# Refining a minibinder against GDP-mannose pyrophosphatase

This site on bacterial GDP-mannose pyrophosphatase mixes acidic side chains and exposed backbone with small hydrophobic patches. A binder has to cover the greasy parts while giving the polar groups partners to replace the water they lose.

Target sequence: MKNLTWKTRSQKYLLQDEWIRVRADVCEMPNGQIVEPYYTLEYPNWANVTAITPDLEIVLVRQYRHSYGEAILELPGGGIDAGEPAMKGAQRELLEETGYASETWEELAQVSPNPANHNNLSFTFLCLNAHKVAEQHLDESEDLEVVLMPLAEVQQLMRDNKIVQAMHVTSLFYVFERLKQLDIL

Starting binder, a helical protein of 68 residues: SPEDLSPEEREYWRKIMELHAKQFRKIQGAKGGSEEEILEKVYAIGMRRAETPEERALVDEIMRELRQ

In silico complex, binder last:
Amino acid sequence: MKNLTWKTRSQKYLLQDEWIRVRADVCEMPNGQIVEPYYTLEYPNWANVTAITPDLEIVLVRQYRHSYGEAILELPGGGIDAGEPAMKGAQRELLEETGYASETWEELAQVSPNPANHNNLSFTFLCLNAHKVAEQHLDESEDLEVVLMPLAEVQQLMRDNKIVQAMHVTSLFYVFERLKQLDIL
Amino acid sequence: SPEDLSPEEREYWRKIMELHAKQFRKIQGAKGGSEEEILEKVYAIGMRRAETPEERALVDEIMRELRQ
């Protein structure tokens, strides 16, 4: 296999605050050619969870996404804290956003949101036998609605291209395949 | 009245409730659950999802079909 790895010669941050980290790299290709600037968006790892109740409903959230310009249906999830195991982060986000919990969890996948300019991974979790144990506990800047929807309906939304968050589309396909393996689908 | 919903809305509800019943039969069959228990869950969830009198009437109609 040819070695395709670039060498990072220097980096500088163009934006760096609580919400966004954008850096510009000067890179050297294996043949010595210089690429500058190469922009990277830095994010913590993300997690999302498909939480399924004993009644075969999926716990979804509906939230306004300003950059997209609409309220959309999404899986519960968010950023994983530094040093936090990904599953713990997913459990924390499910509980905070929806009040749901379960002891039955499985990691199904890790995917890059976009390897061309993101440095993080998004973790896909399946949670079975989910049940409500608390009320939502949201940050001041969050406003989201919990929506319980039959698994059958979410499958139809997927067939109709009504789920628009690419990482959640990816996660749901991993989940559907896993549910077939478990003989639930 | 269910007829106040478009044909597309009525077919959507029917398809979802039929598939939900099929999926629940699969897991309850392994546990020995009865058809009546399955259909009661499908009904309860359909009624929870229904937001209008027309949708509730449609859920009732579909349940009559599923019980046959």

All structures and effects here come from computer modelling of the interface, not from measurement. Each candidate is made from and compared with the parent, the best design so far.

## L19→Y

L19, on the binder's first helix, rests against target A152. Tyrosine here is predicted to weaken binding greatly. The candidate has no reliable placement on the target, perhaps because the rigid ring does not fit.

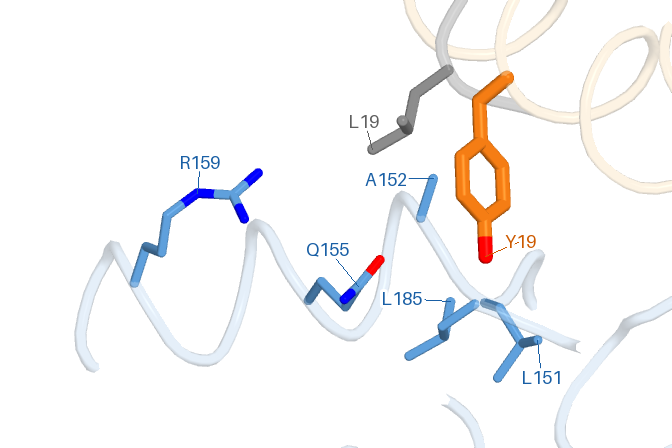
L19→Y near target L151, A152, Q155, R159 and L185, with the old side chain gray, the new one orange and target residues blue. Dashes in these pictures mark polar contacts in a single prediction; a bond that most other predictions lack is treated as absent in the text.

## I16→A

Binder I16 lies across target A152, E153 and Q156. The predicted effect of alanine is negative, and the binding mode becomes uncertain. A lone methyl group probably covers too little of this target helix.

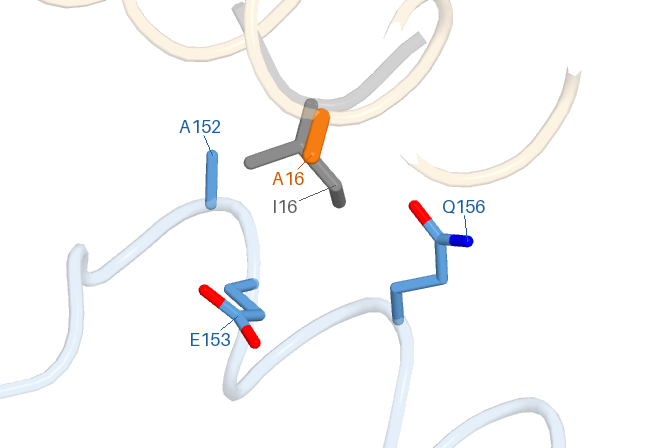
I16→A beside target A152, E153 and Q156.

## L19→R

Arginine replaces the leucine touching target A152. It is predicted to be tolerated, with no gain, so the parent stays. R19 hydrogen-bonds to target Q156 but sits near the like charge of target R159. Binder K15 loses those same interactions, suggesting an even trade.

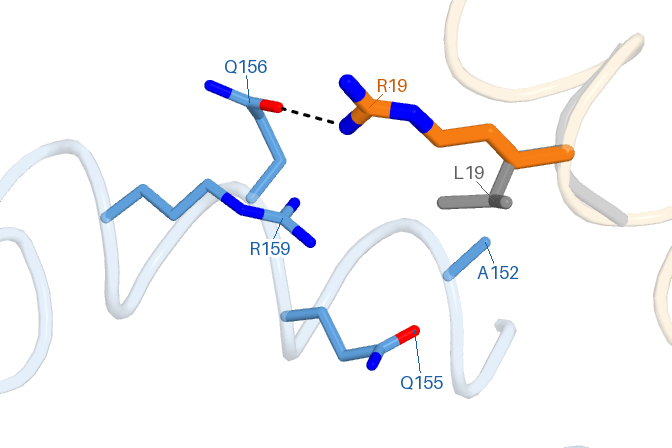
L19→R with target A152, Q155, Q156 and R159.

## Q23→M, K41→R and I45→R

Binder Q23 touches target A152 and L185 and hydrogen-bonds to Q155. On the binder's second helix, K41 forms a salt bridge with target D55, while I45 meets target E57 and P150. Together the substitutions are predicted to be severely damaging. No dependable complex emerges, and the loss cannot be assigned to any one of them.

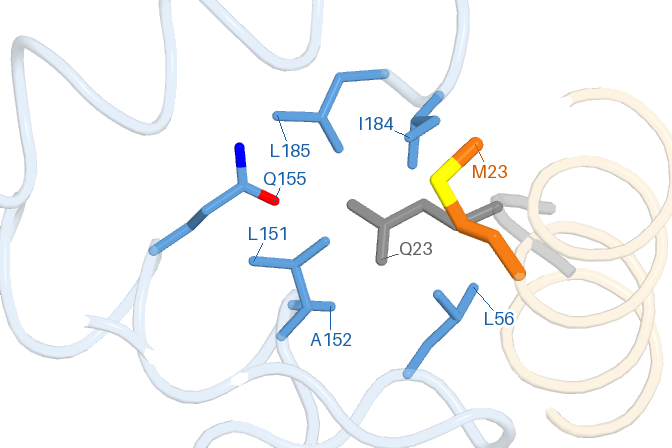
Q23→M among target L56, L151, A152, Q155, I184 and L185.

## H20→Q

Binder H20 hydrogen-bonds to the backbone of target D55. Glutamine is predicted to strengthen binding, and this candidate becomes the parent. Q20 settles against target P150, while the backbone bond and some packing by neighbouring residues disappear. A flexible amide may fit better than a ring, but the contacts alone do not explain the gain.

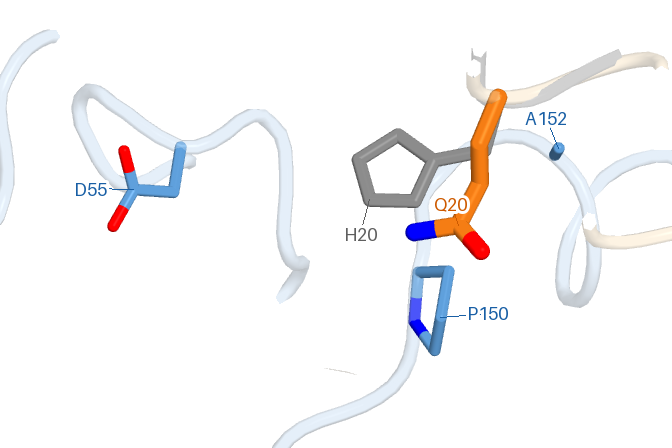
H20→Q next to target D55, P150 and A152.

## I45→V

In this parent, binder I45 touches only target E57. The predicted effect of valine is strongly positive, and it is carried forward. V45 contacts target D55, E57 and P150. Binder R48 gains a salt bridge to target D55, and binder I16 regains target A152. Valine keeps isoleucine's branching with one carbon fewer, which may let the helices seat more closely.

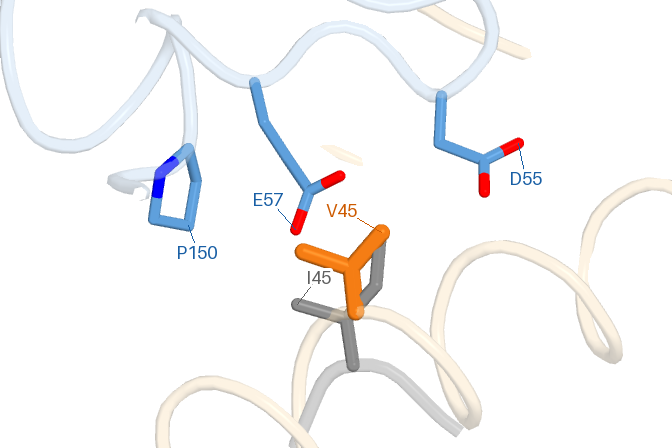
I45→V with target D55, E57 and P150.

## K41→R

Binder K41 pairs with the negative charge of target D55. Arginine leaves predicted binding essentially unchanged, and the parent is retained. R41 keeps the salt bridge and adds a hydrogen bond to the backbone of target P54, showing that an extra contact need not improve a design.

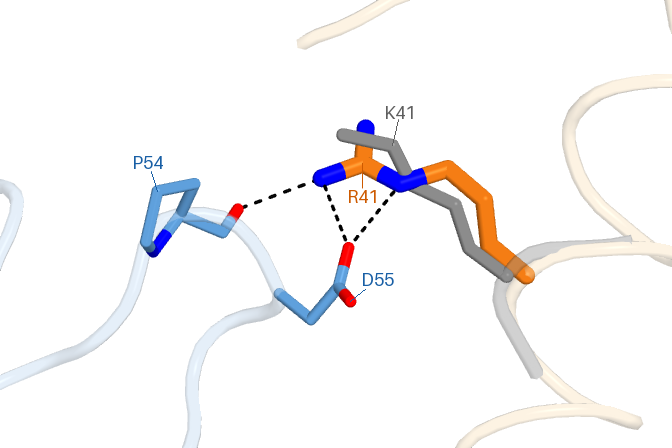
K41→R beside target P54 and D55.

## Q23→N, K41→R and E65→R

Binder Q23 contacts target A152, Q155 and L185, and binder K41 pairs with target D55. E65, on the binder's third helix, has no lasting contact with the target. The combination is predicted to be advantageous, and all three substitutions enter the parent.

N23 keeps the hydrogen bond to target Q155 but sheds the packing, R41 again reaches target P54 and D55, and R65 finds no steady partner. Binder Q20 gains a bond to the backbone of target D55, binder L19 now lies against target A152 and Q155, and binder K15 loses its bond to target Q156. Since K41→R alone is neutral, the shorter amide at 23 is a plausible contributor, but neither it nor R65 is isolated.

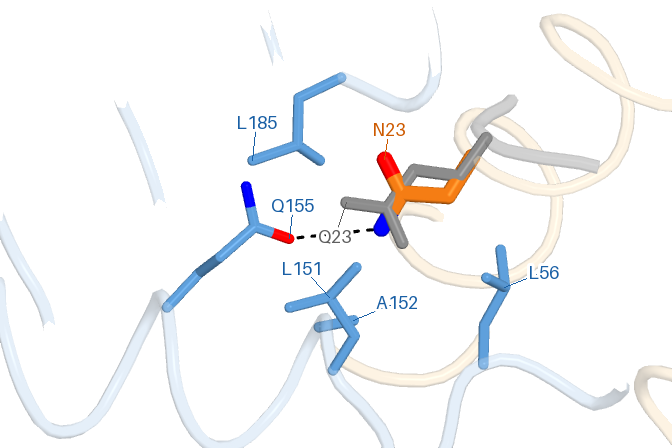
Q23→N among target L56, L151, A152, Q155 and L185.

## Q20→Y

Binder Q20 now hydrogen-bonds to the backbone of target D55, L56 and A152, and nestles against P150 and A152. Tyrosine is predicted to weaken binding sharply. The candidate cannot be placed with confidence, probably because the ring is too bulky and cannot reproduce the amide's bonds.

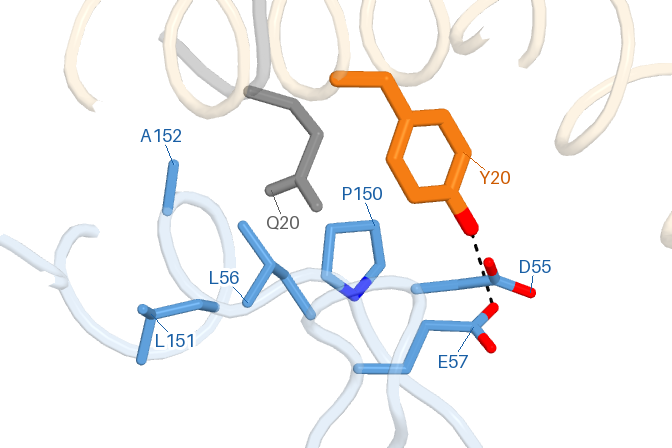
Q20→Y with target D55, L56, E57, P150, L151 and A152.

## N23→M

Binder N23 hydrogen-bonds to target Q155. With methionine, the predicted effect is negative. M23 touches target L151, A152 and L185, but the hydrogen bond is gone, and binder L19 also loses target Q155. The added hydrophobic contact apparently does not repay these losses.

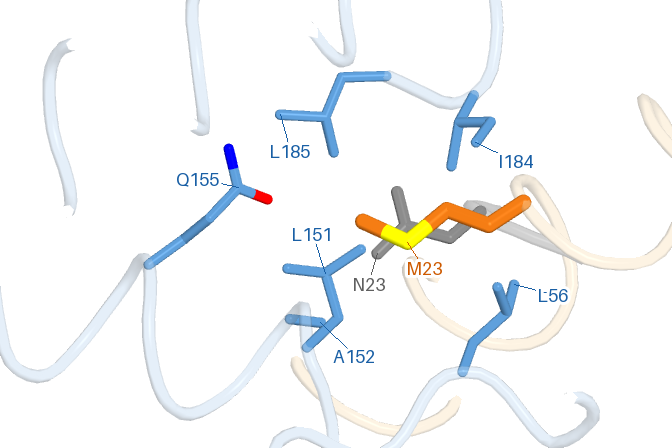
N23→M near target L56, L151, A152, Q155, I184 and L185.

## Y12→R

Binder Y12 leans on target E153 and hydrogen-bonds to it. Arginine is predicted to be tolerated without benefit, so tyrosine stays. R12 lies against the same glutamate and forms a salt bridge, while binder I16 loses target Q156. Either way of engaging the carboxylate seems to serve.

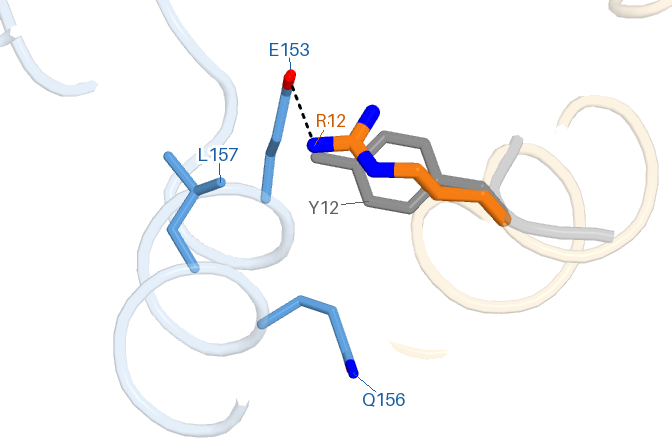
Y12→R beside target E153, Q156 and L157.

## Y12→E, K26→L and V45→T

Binder Y12 engages target E153, and binder V45 touches target E57 and P150. Binder K26 lies along target D183 and L185, bonding to the latter's backbone. The predicted effect is strongly negative, leaving no trustworthy arrangement. Repulsion from target E153, a lost hydrogen bond and a hydroxyl in a packing position could each contribute.

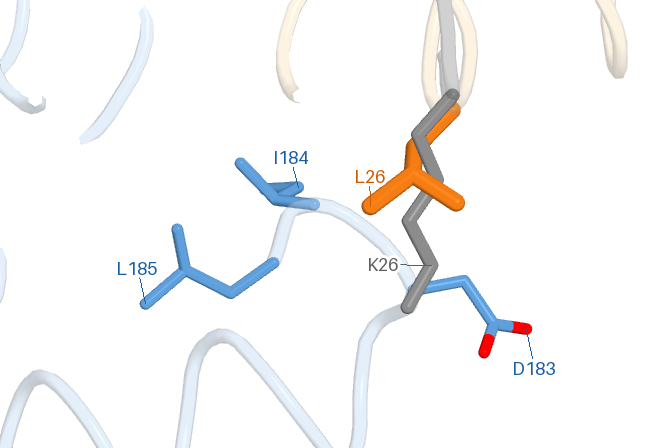
K26→L with target D183, I184 and L185.

## I16→Y, L19→I and Q20→E

All three binder residues touch target A152, and Q20 also bonds to the target backbone. This set is predicted to be highly damaging. With no clear binding mode, the cause is uncertain: a ring at 16 may crowd the target, while glutamate brings negative charge toward an acidic region.

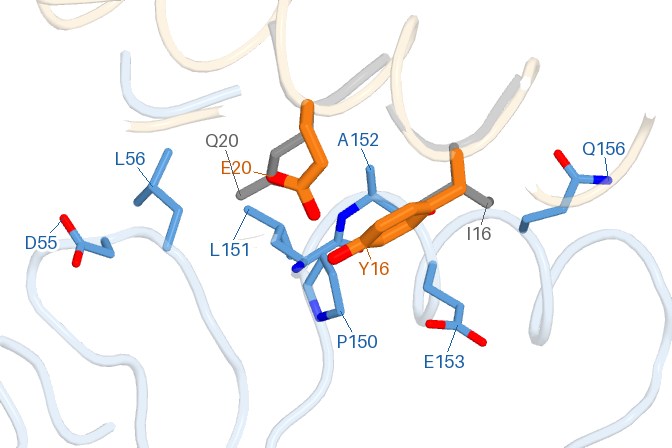
Q20→E and I16→Y, laid onto the parent's pose, with target D55, L56, P150, L151, A152, E153 and Q156.

## I16→F

Phenylalanine replaces the isoleucine covering target A152, E153 and Q156. It is predicted to weaken binding greatly, and no convincing complex results. Since alanine also fares poorly, this position seems to need a particular size and shape as well as hydrophobicity.

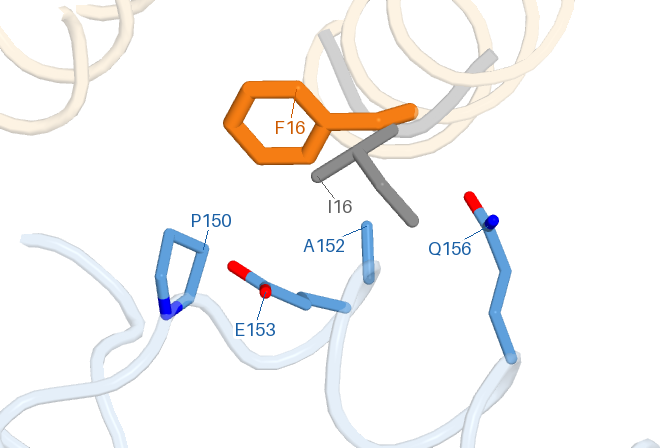
I16→F near target P150, A152, E153 and Q156.

## I16→M, L19→A and R49→P

Binder I16 and L19 flank target A152, while binder R49 touches target P150 and forms a salt bridge with E153. A large negative effect is predicted, with the binder's position unresolved. Proline removes the charge and may distort the second helix, though altered packing at 16 and 19 could also matter.

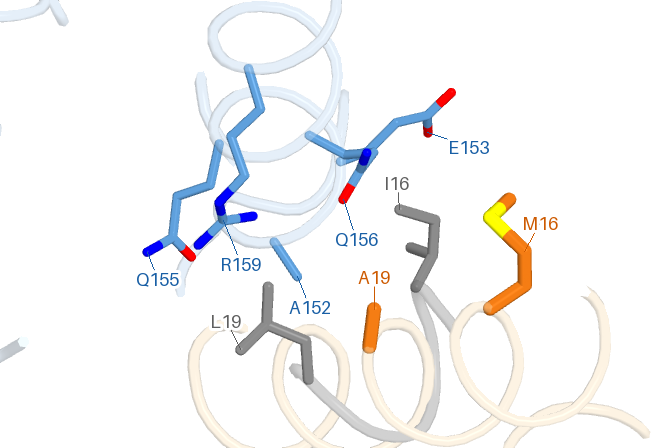
I16→M and L19→A, laid onto the parent's pose, with target A152, E153, Q155, Q156 and R159.

## Q20→W, N23→I and R41→N

Binder Q20 bonds to the target backbone, N23 to target Q155, and R41 to target P54 and D55. Replacing them is predicted to be very damaging. The binder shifts to a different pose: W20 meets target P54, L128 and N129, I23 touches target I184, and N41 has no steady partner. Losing these polar anchors together probably drives the shift.

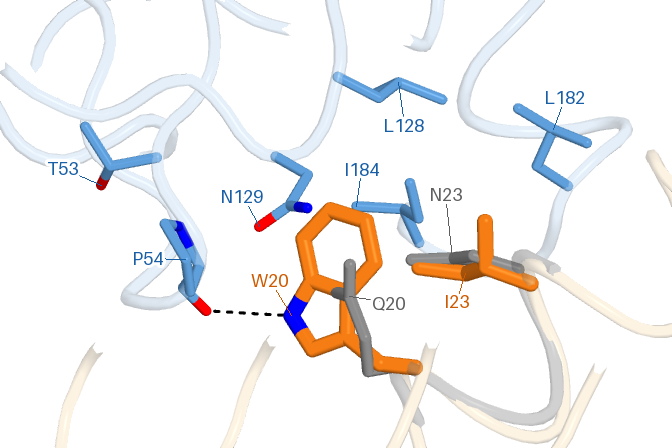
Q20→W and N23→I, with the parent laid onto the new pose, near target T53, P54, L128, N129, L182 and I184.

## L19→P, N23→S and I27→L

Binder L19 and N23 both contact target Q155, and binder I27 sits against target L56 and I184. These substitutions are predicted to weaken binding severely, and no reliable pose remains. Proline within the first helix is a natural suspect, but it is not tested alone.

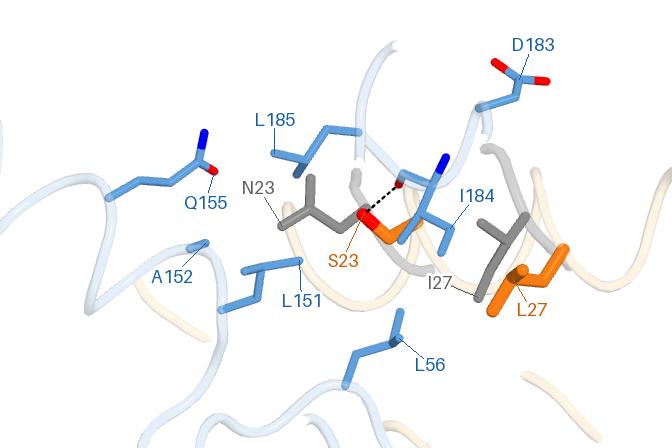
N23→S and I27→L with target L56, L151, A152, Q155, D183, I184 and L185.

## The resulting design: H20→Q, Q23→N, K41→R, I45→V and E65→R

The best design carries these five substitutions. Its interface is modelled with confidence, and it is predicted to bind far better than the start.

Final sequence: SPEDLSPEEREYWRKIMELQAKNFRKIQGAKGGSEEEILERVYAVGMRRAETPEERALVDEIMRRLRQ

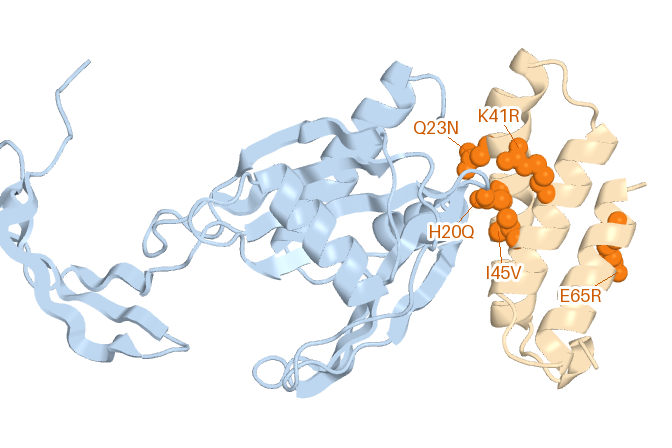
The whole final complex, with the target pale blue, the binder pale orange and side chains that differ from the start as orange spheres.

## What this target wants

On the binder's first helix, the predictions favor amides at the centre: glutamine at 20 for the target backbone and asparagine at 23 for target Q155. Isoleucine suits position 16, while 19 accepts leucine or arginine, and 12 can engage target E153 with tyrosine or arginine. Binder F24, K26 and I27 cover the patch around target L56 and the target's C-terminus, though none is varied alone.

On the second helix, the predictions favor a compact valine at 45, with positive side chains at 41, 48 and 49 facing target D55, E57 and E153.

They argue against large aromatic rings at binder positions 16, 19 and 20, alanine at 16 and methionine at 23. Helix prolines and new acidic residues at the interface also look risky, although that evidence comes only from combined substitutions.